Client: A proline sits in the loop between a helix and a strand on my target, a DUF1659 domain-containing protein from Clostridium. What would suit that surface?

The target: MEAKKDPKSTSLVIELKSGTNDSGADTFKKKSFSNVKVDAPINNILIVATAIASLLDAPIRNIMLNEVSILSEA

My starting nanobody: QVQLVESGGGLVQAGGSLRLSCAVSGRTDSVQTTGWFRQAPGKEREFVAGITRLVGMTYVADSAKGRFTISRDNAKNSVYLQMDSLKPEDTALYYCAAIDYYNERRVRRVDFYAYWGQGTQVTVSS

Computed backbone of the complex, before any changes:
């Protein structure tokens, strides 16, 4: 049996510092940007992510991708 | 919890070159920004160069532009500062610094960085 993986969706997630809690620990939130083309080159995605990060003017912890793929028999 | 160890400093004649290394250990996957700073005797610590995990995001102080290049080797968890065309005024203790945040407006600030190495001495003779 051979299996295949077909990309279904990709979203860009920017994790940023949103503040501190009452105990003094940093708090974080994620901003998601859906509808990233599933075949987009990673370098181009990073260029867009850095432009978005500059506009947010908040400390950015991580830039991540959420990727979903459909598995099936080939 | 991140540890930084600088190396590659030394004595060099004016016009020469050195390559500084910053070995990063601990939770290396949390480091978002790494910077090089320097402190000459009697002066405050100043920004030299910085690099982020984002593609194409490097920063170089005006005094070092065209002479210094910052780069990263993710396989070795190391950041490098290539220093060319060295001048006596480049003489200083060079520090590697790191933080788990990116902020374009703060990358040049000493107080932005949470983790610091102990420094490596660079001495440029005339």
């Amino acid at each position: 049996m051979e299996a295949k993986k077909d990309p279904k969706s990709t979203s860009l997630v920017i994790e940023l510092k949103s503040g501190t809690n009452d105990s003094g620990a940093d708090t974080f939130k994620k901003k998601s940007f859906s509808n990233v083309k599933v075949d987009a080159p990673i370098n181009n995605i990073l260029i867009v992510a850095t432009a978005i990060a500059s506009l947010l003017d908040a400390p950015i912890r991580n830039i991540m991708l959420n990727e979903v793929s459909i598995l099936s028999e080939a | 919890q991140v540890q930084l160890v600088e190396s590659g400093g030394g004595l060099v004649q004016a016009g020469g070159s050195l390559r500084l290394s910053c070995a990063v250990s601990g939770r290396t996957d949390s480091v978002q920004t790494t910077g090089w700073f320097r402190q000459a005797p009697g002066k405050e610590r100043e920004f030299v160069a910085g690099i982020t995990r984002l593609v194409g995001m490097t920063y170089v102080a005006d005094s070092a532009k065209g002479r210094f290049t910052i780069s990263r080797d993710n396989a070795k968890n190391s950041v490098y500062l290539q220093m060319d065309s060295l001048k006596p005024e480049d003489t200083a203790l060079y520090y590697c610094a790191a933080i788990d945040y990116y902020n374009e407006r703060r990358v040049r600030r000493v107080d932005f960085y949470a983790y610091w190495g102990q420094g490596t001495q660079v001495t440029v003779s005339s």

Consultant: The start has no confident pose there. Every structure and binding effect we discuss is a computed estimate, untested by experiment. Numbering is sequential along each chain, not an antibody scheme. Each step is compared with the reference, the best design so far.

Client: What does Q32I/L54R, in CDR1 and CDR2, do?

Consultant: It is expected to reduce affinity. Neither version settles into a reliable pose, so contacts cannot explain the decline.

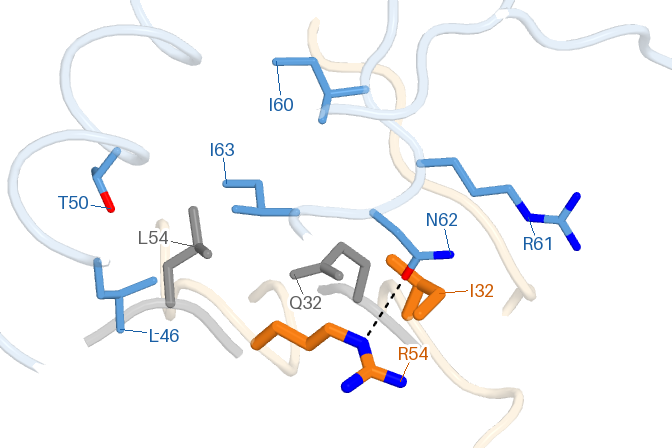
Q32I/L54R near target L46, T50 and R61, with old side chains gray, new ones orange and target residues blue. Only one of the repeated predictions is pictured each time, with dashes for its possible hydrogen bonds; only those that persist from model to model count as bonds in the text.

Client: And N103Y/E104F, in CDR3?

Consultant: The modelled interface improves greatly, and this becomes the reference. A pose emerges in which binder Y103 hydrogen-bonds to target D57 and rests against D57, A58 and P59, while binder F104 grazes S54, L56 and D57. Rings plausibly cover this loop better, and removing a negative charge near D57 may help, but the credit belongs to the pair.

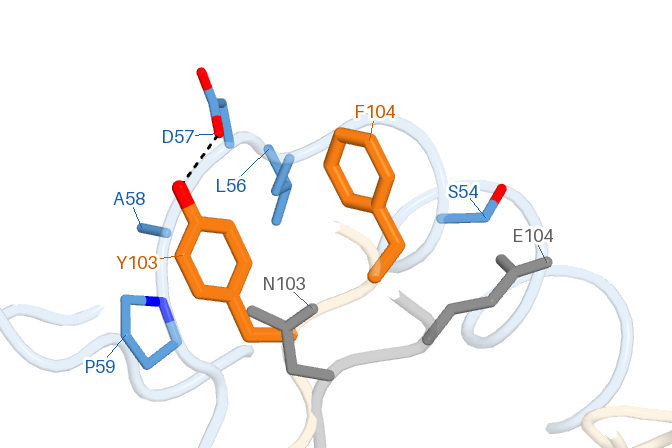
N103Y/E104F beside target S54, D57 and P59.

Client: How about Q32K/R105Y/R106K?

Consultant: That is predicted to be deleterious. Binder K32 keeps the glutamine's hydrogen bond to the backbone of target R61 and adds packing, while position 106 has no steady contact either way. Y105 trades arginine's salt bridge and packing with target D57 for a hydrogen bond. Binder F104 gains target A53 and S54, but Y103 loses D57 and A58, so a looser hold on the loop may be the cost.

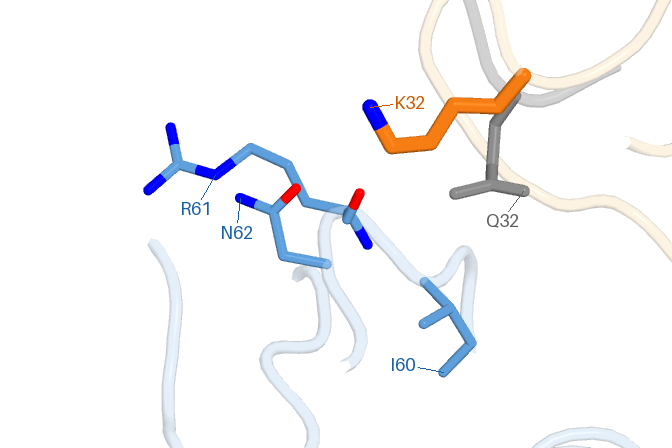
Q32K beside target I60, R61 and N62.

Client: What about M57E/Y101R/Y103H?

Consultant: Expect a much weaker binder, with no dependable pose. Binder M57 lay against target T50, and Y101 packed on K17, F28, P59 and R61 while hydrogen-bonding to D26. Arginine may be unwelcome beside those positive residues, though Y103's loop contacts are disturbed too.

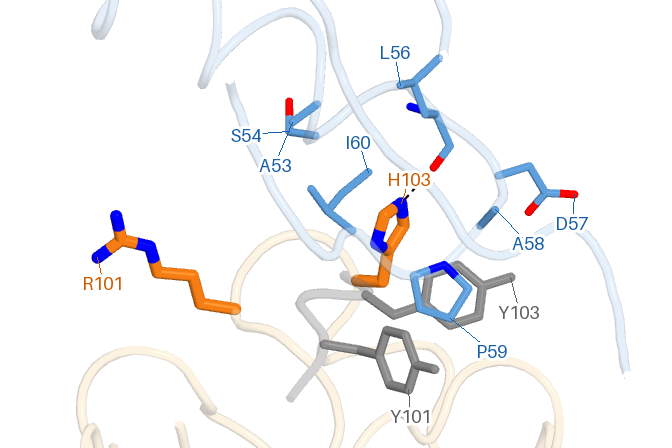
Y101R/Y103H with target D57, P59 and I60.

Client: And D100G/Y102H/R105G?

Consultant: The modelled interface deteriorates sharply, although the pose survives. Binder position 100 still only brushes target I60 and R61, and H102 retains the backbone-to-backbone hydrogen bond with I60. G105 gives up the D57 salt bridge, which F104's added packing on target A53 and S54 does not offset. The glycines may also make CDR3 too flexible.

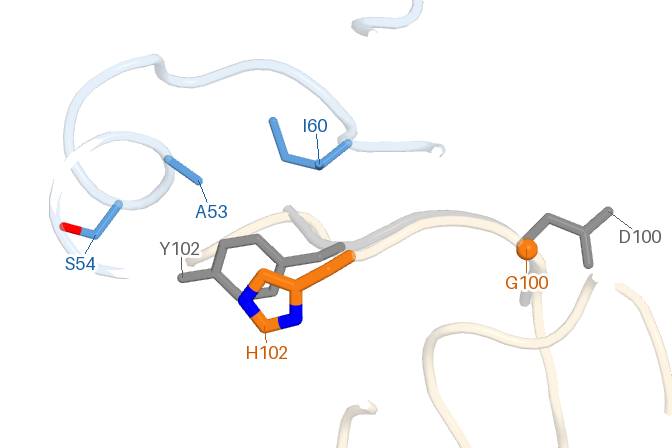
D100G/Y102H near target A53, S54 and I60.

Client: What happens with V55L/R105Y?

Consultant: It is expected to reduce affinity greatly. Binder V55 touched target L46 on the helix, and R105 paired with D57. The variant has no convincing pose, and this step cannot separate the two edits.

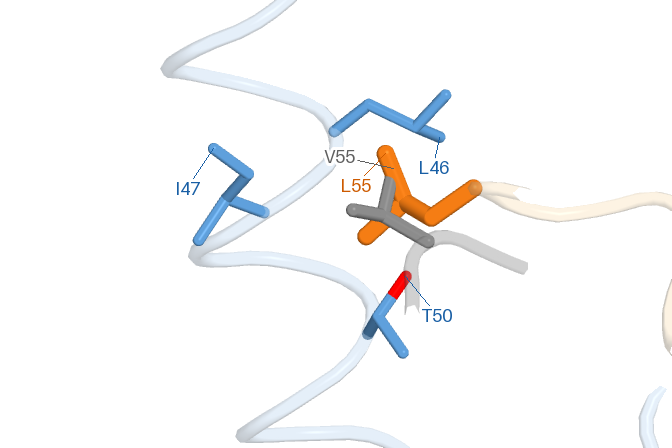
V55L beside target L46, I47 and T50.

Client: Then R105Y alone?

Consultant: That is predicted to be strongly deleterious, and the pose is lost. This reference probably relies on arginine's attraction to target D57. Still, Q32K/R105Y/R106K kept a pose without it, so the surrounding residues matter.

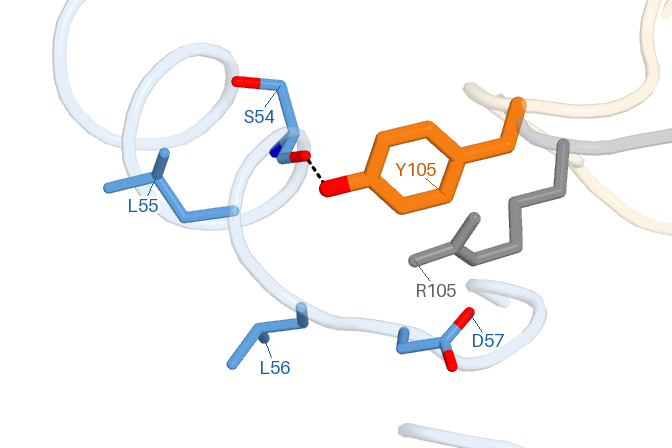
R105Y beside target S54, L55, L56 and D57.

Client: Does Y103R suit that aspartate?

Consultant: It is expected to give a far weaker binder, again with no clear placement. Tyrosine offered both a hydrogen bond to target D57 and a flat face against A58 and P59. A complementary charge apparently cannot replace that fit.

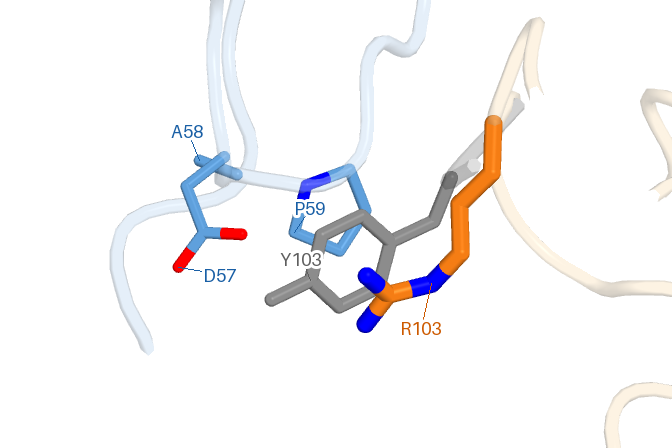
Y103R beside target D57, A58 and P59.

Client: And M57L/D100L/Y101P?

Consultant: The modelled interface deteriorates severely, leaving no trustworthy pose. Binder M57 touched target T50 and D100 made only glancing contact, whereas Y101 reached from D26 and F28 to P59. Proline removes that ring and constrains the backbone, making it the likeliest, though unproven, cause.

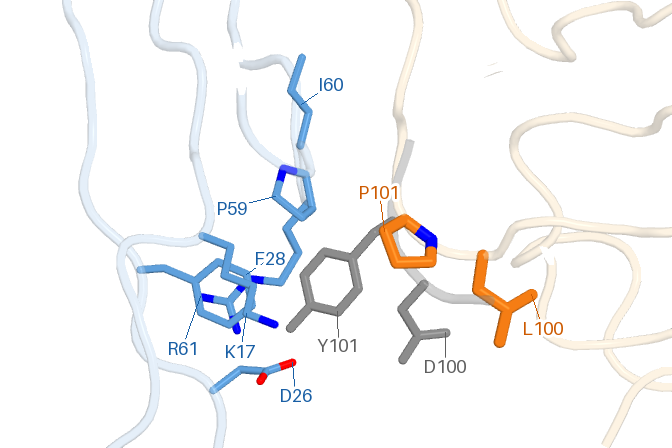
D100L/Y101P with target D26, F28, P59 and R61.

Client: What of L54Y/Y101F?

Consultant: The pair is expected to reduce affinity. Binder Y54 keeps leucine's contact with target I63 and adds T50. F101 preserves the packing on target K17, F28, P59 and R61 but cannot hydrogen-bond to D26. The missing hydroxyl may matter, although the bulkier residue at 54 could contribute.

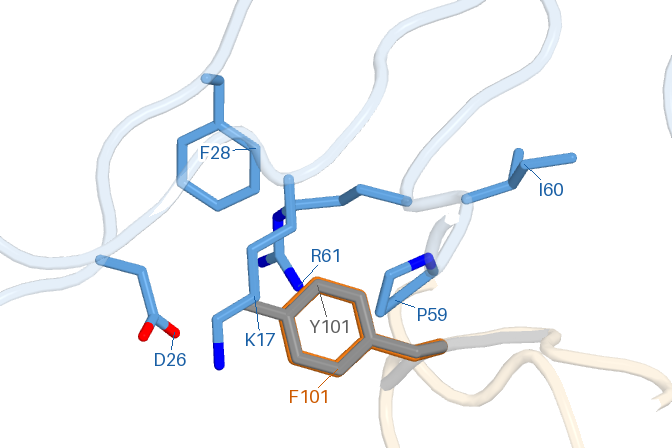
Y101F among target K17, D26, F28 and P59.

Client: And Y101K by itself?

Consultant: It is predicted to be highly deleterious, with no settled pose. Lysine could in principle pair with target D26, but it lacks a ring to lay against F28 and P59, and brings positive charge near K17 and R61. This isolates binder Y101 as important.

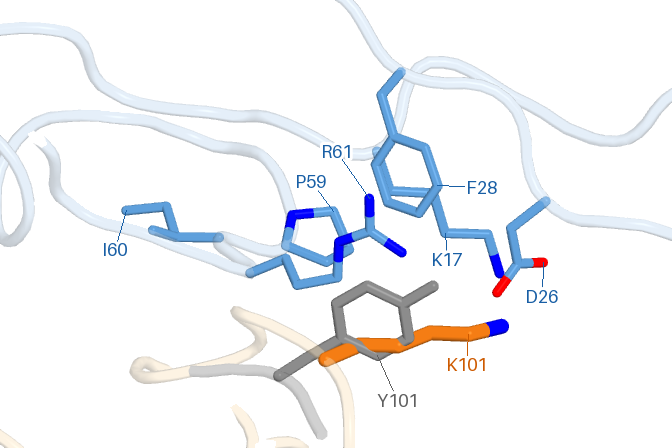
Y101K laid onto the reference's pose, near target K17, D26, F28 and R61.

Client: How does Q32L/Y102A fare?

Consultant: It is expected to be a weaker binder. Binder L32 touches target R61 but loses the hydrogen bond to its backbone. A102 keeps the main-chain bond to target I60, and F104 gains S54. The lost bond at 32 could explain it, as could removing the ring at 102.

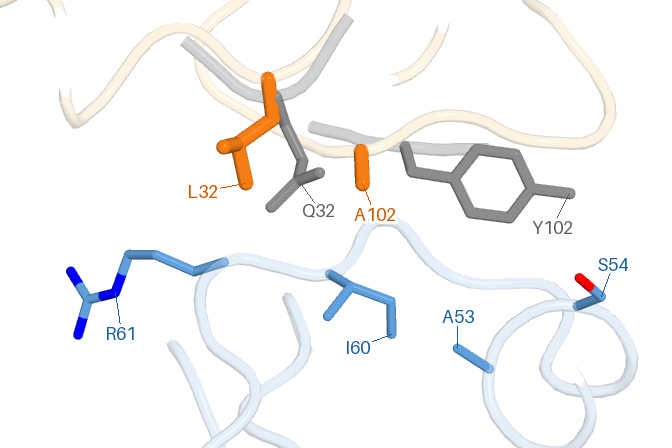
Q32L/Y102A near target I60 and R61.

Client: What about Q32K/V55L/D100E?

Consultant: These edits are expected to enhance affinity, and all carry forward into the new reference. Binder L55 reaches target I47 and T50 as well as L46, K32 keeps the backbone bond to R61, and E100 has no steady contact. Binder Y101 gains target I60 and F104 gains A53 and S54, though Y103 lets go of D57 and A58. Fuller coverage of the helix is a plausible reason, but no edit is isolated.

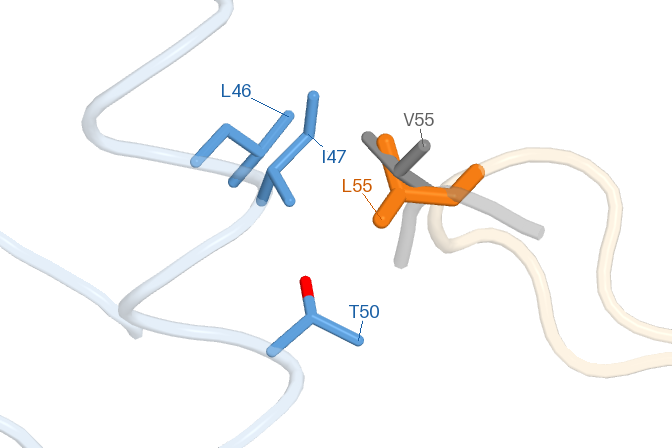
V55L with target L46, I47 and T50.

Client: And R105Y on this reference?

Consultant: The modelled interface deteriorates. Here binder R105 has no steady contact, and tyrosine adds a hydrogen bond to target D57, but binder R106 loses the packing it now has on P59. Since no salt bridge is broken this time, arginine may also help through overall charge or CDR3 shape.

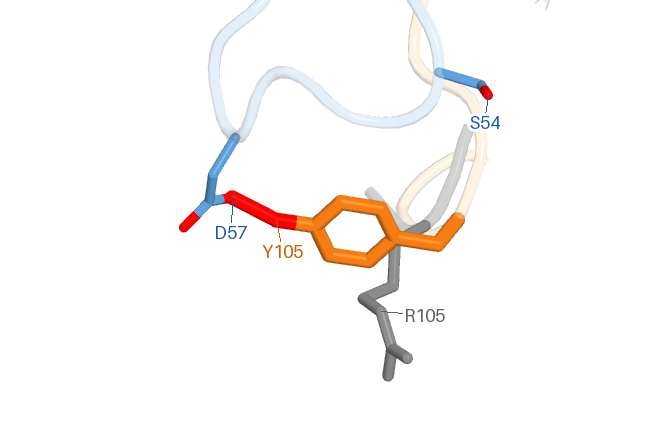
R105Y near target S54 and D57.

Client: What does F104Y do?

Consultant: It is predicted to be beneficial and becomes the reference. The ring still sits on target T50, A53 and S54. Binder Y103 regains its packing and hydrogen bond with target D57 and also bonds to that residue's backbone, while R106 leaves P59. The added hydroxyl shows no bond to the target, so it may act indirectly by seating CDR3 better.

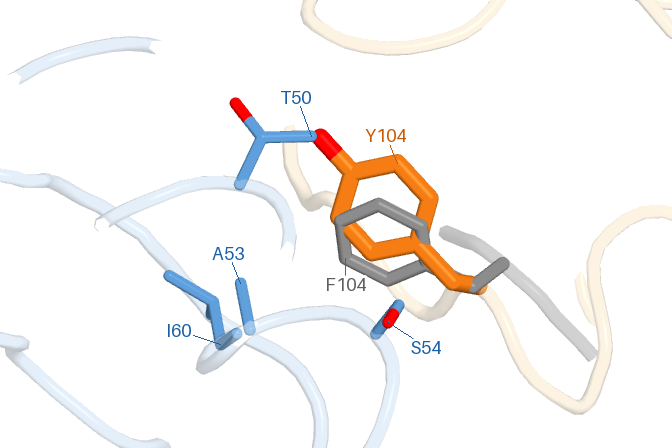
F104Y beside target T50, A53 and S54.

Client: And L54V/Y101H/Y104N?

Consultant: Expect a far weaker binder, with no reliable pose. All three side chains shrink: binder L54 covered target L46 and I63, Y101 spanned the patch around F28 and P59, and Y104 lay on the helix. Lost packing is a reasonable inference, but the blame cannot be divided.

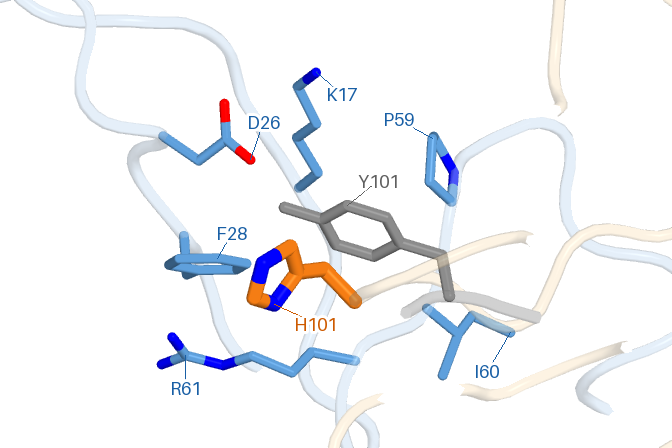
Y101H laid onto the reference's pose, near target D26, F28 and P59.

Client: Which design comes out best overall?

Consultant: The one carrying Q32K/V55L/D100E/N103Y/E104Y. It is expected to be a much stronger binder than the start, although its predicted interface is only moderately confident.

Its sequence: QVQLVESGGGLVQAGGSLRLSCAVSGRTDSVKTTGWFRQAPGKEREFVAGITRLLGMTYVADSAKGRFTISRDNAKNSVYLQMDSLKPEDTALYYCAAIEYYYYRRVRRVDFYAYWGQGTQVTVSS

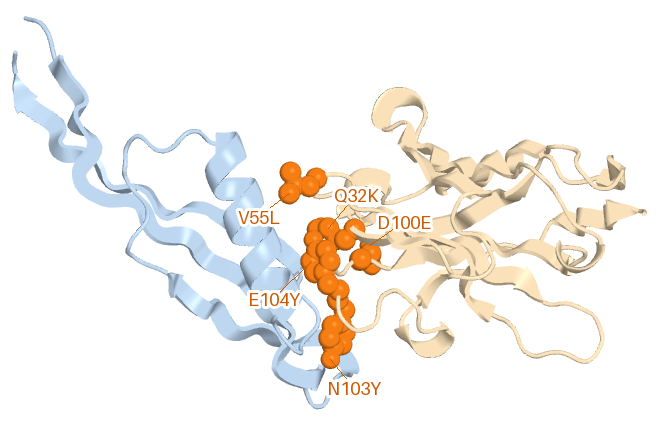
The whole final complex, with target pale blue, binder pale orange and side chains that differ from the start as orange spheres.

Client: So what does this target want?

Consultant: The predictions favor a run of aromatic residues in CDR3. Binder Y101 packs among target K17, F28, P59, I60 and R61 and hydrogen-bonds to D26. Y102 packs on I60 and pairs with its backbone, Y103 bonds to D57 and covers A58 and P59, and Y104 lies on T50, A53 and S54.

They also favor arginine at binder 105, which in the final model touches target D57 and bonds to the backbone of target L55. In CDR2, leucines at binder 54 and 55 cover target L46, I47, T50 and I63, though their individual worth is less certain.

The predictions argue against replacing the rings at 101 or 103 with positive side chains, putting tyrosine at 105, or shrinking several contact residues together.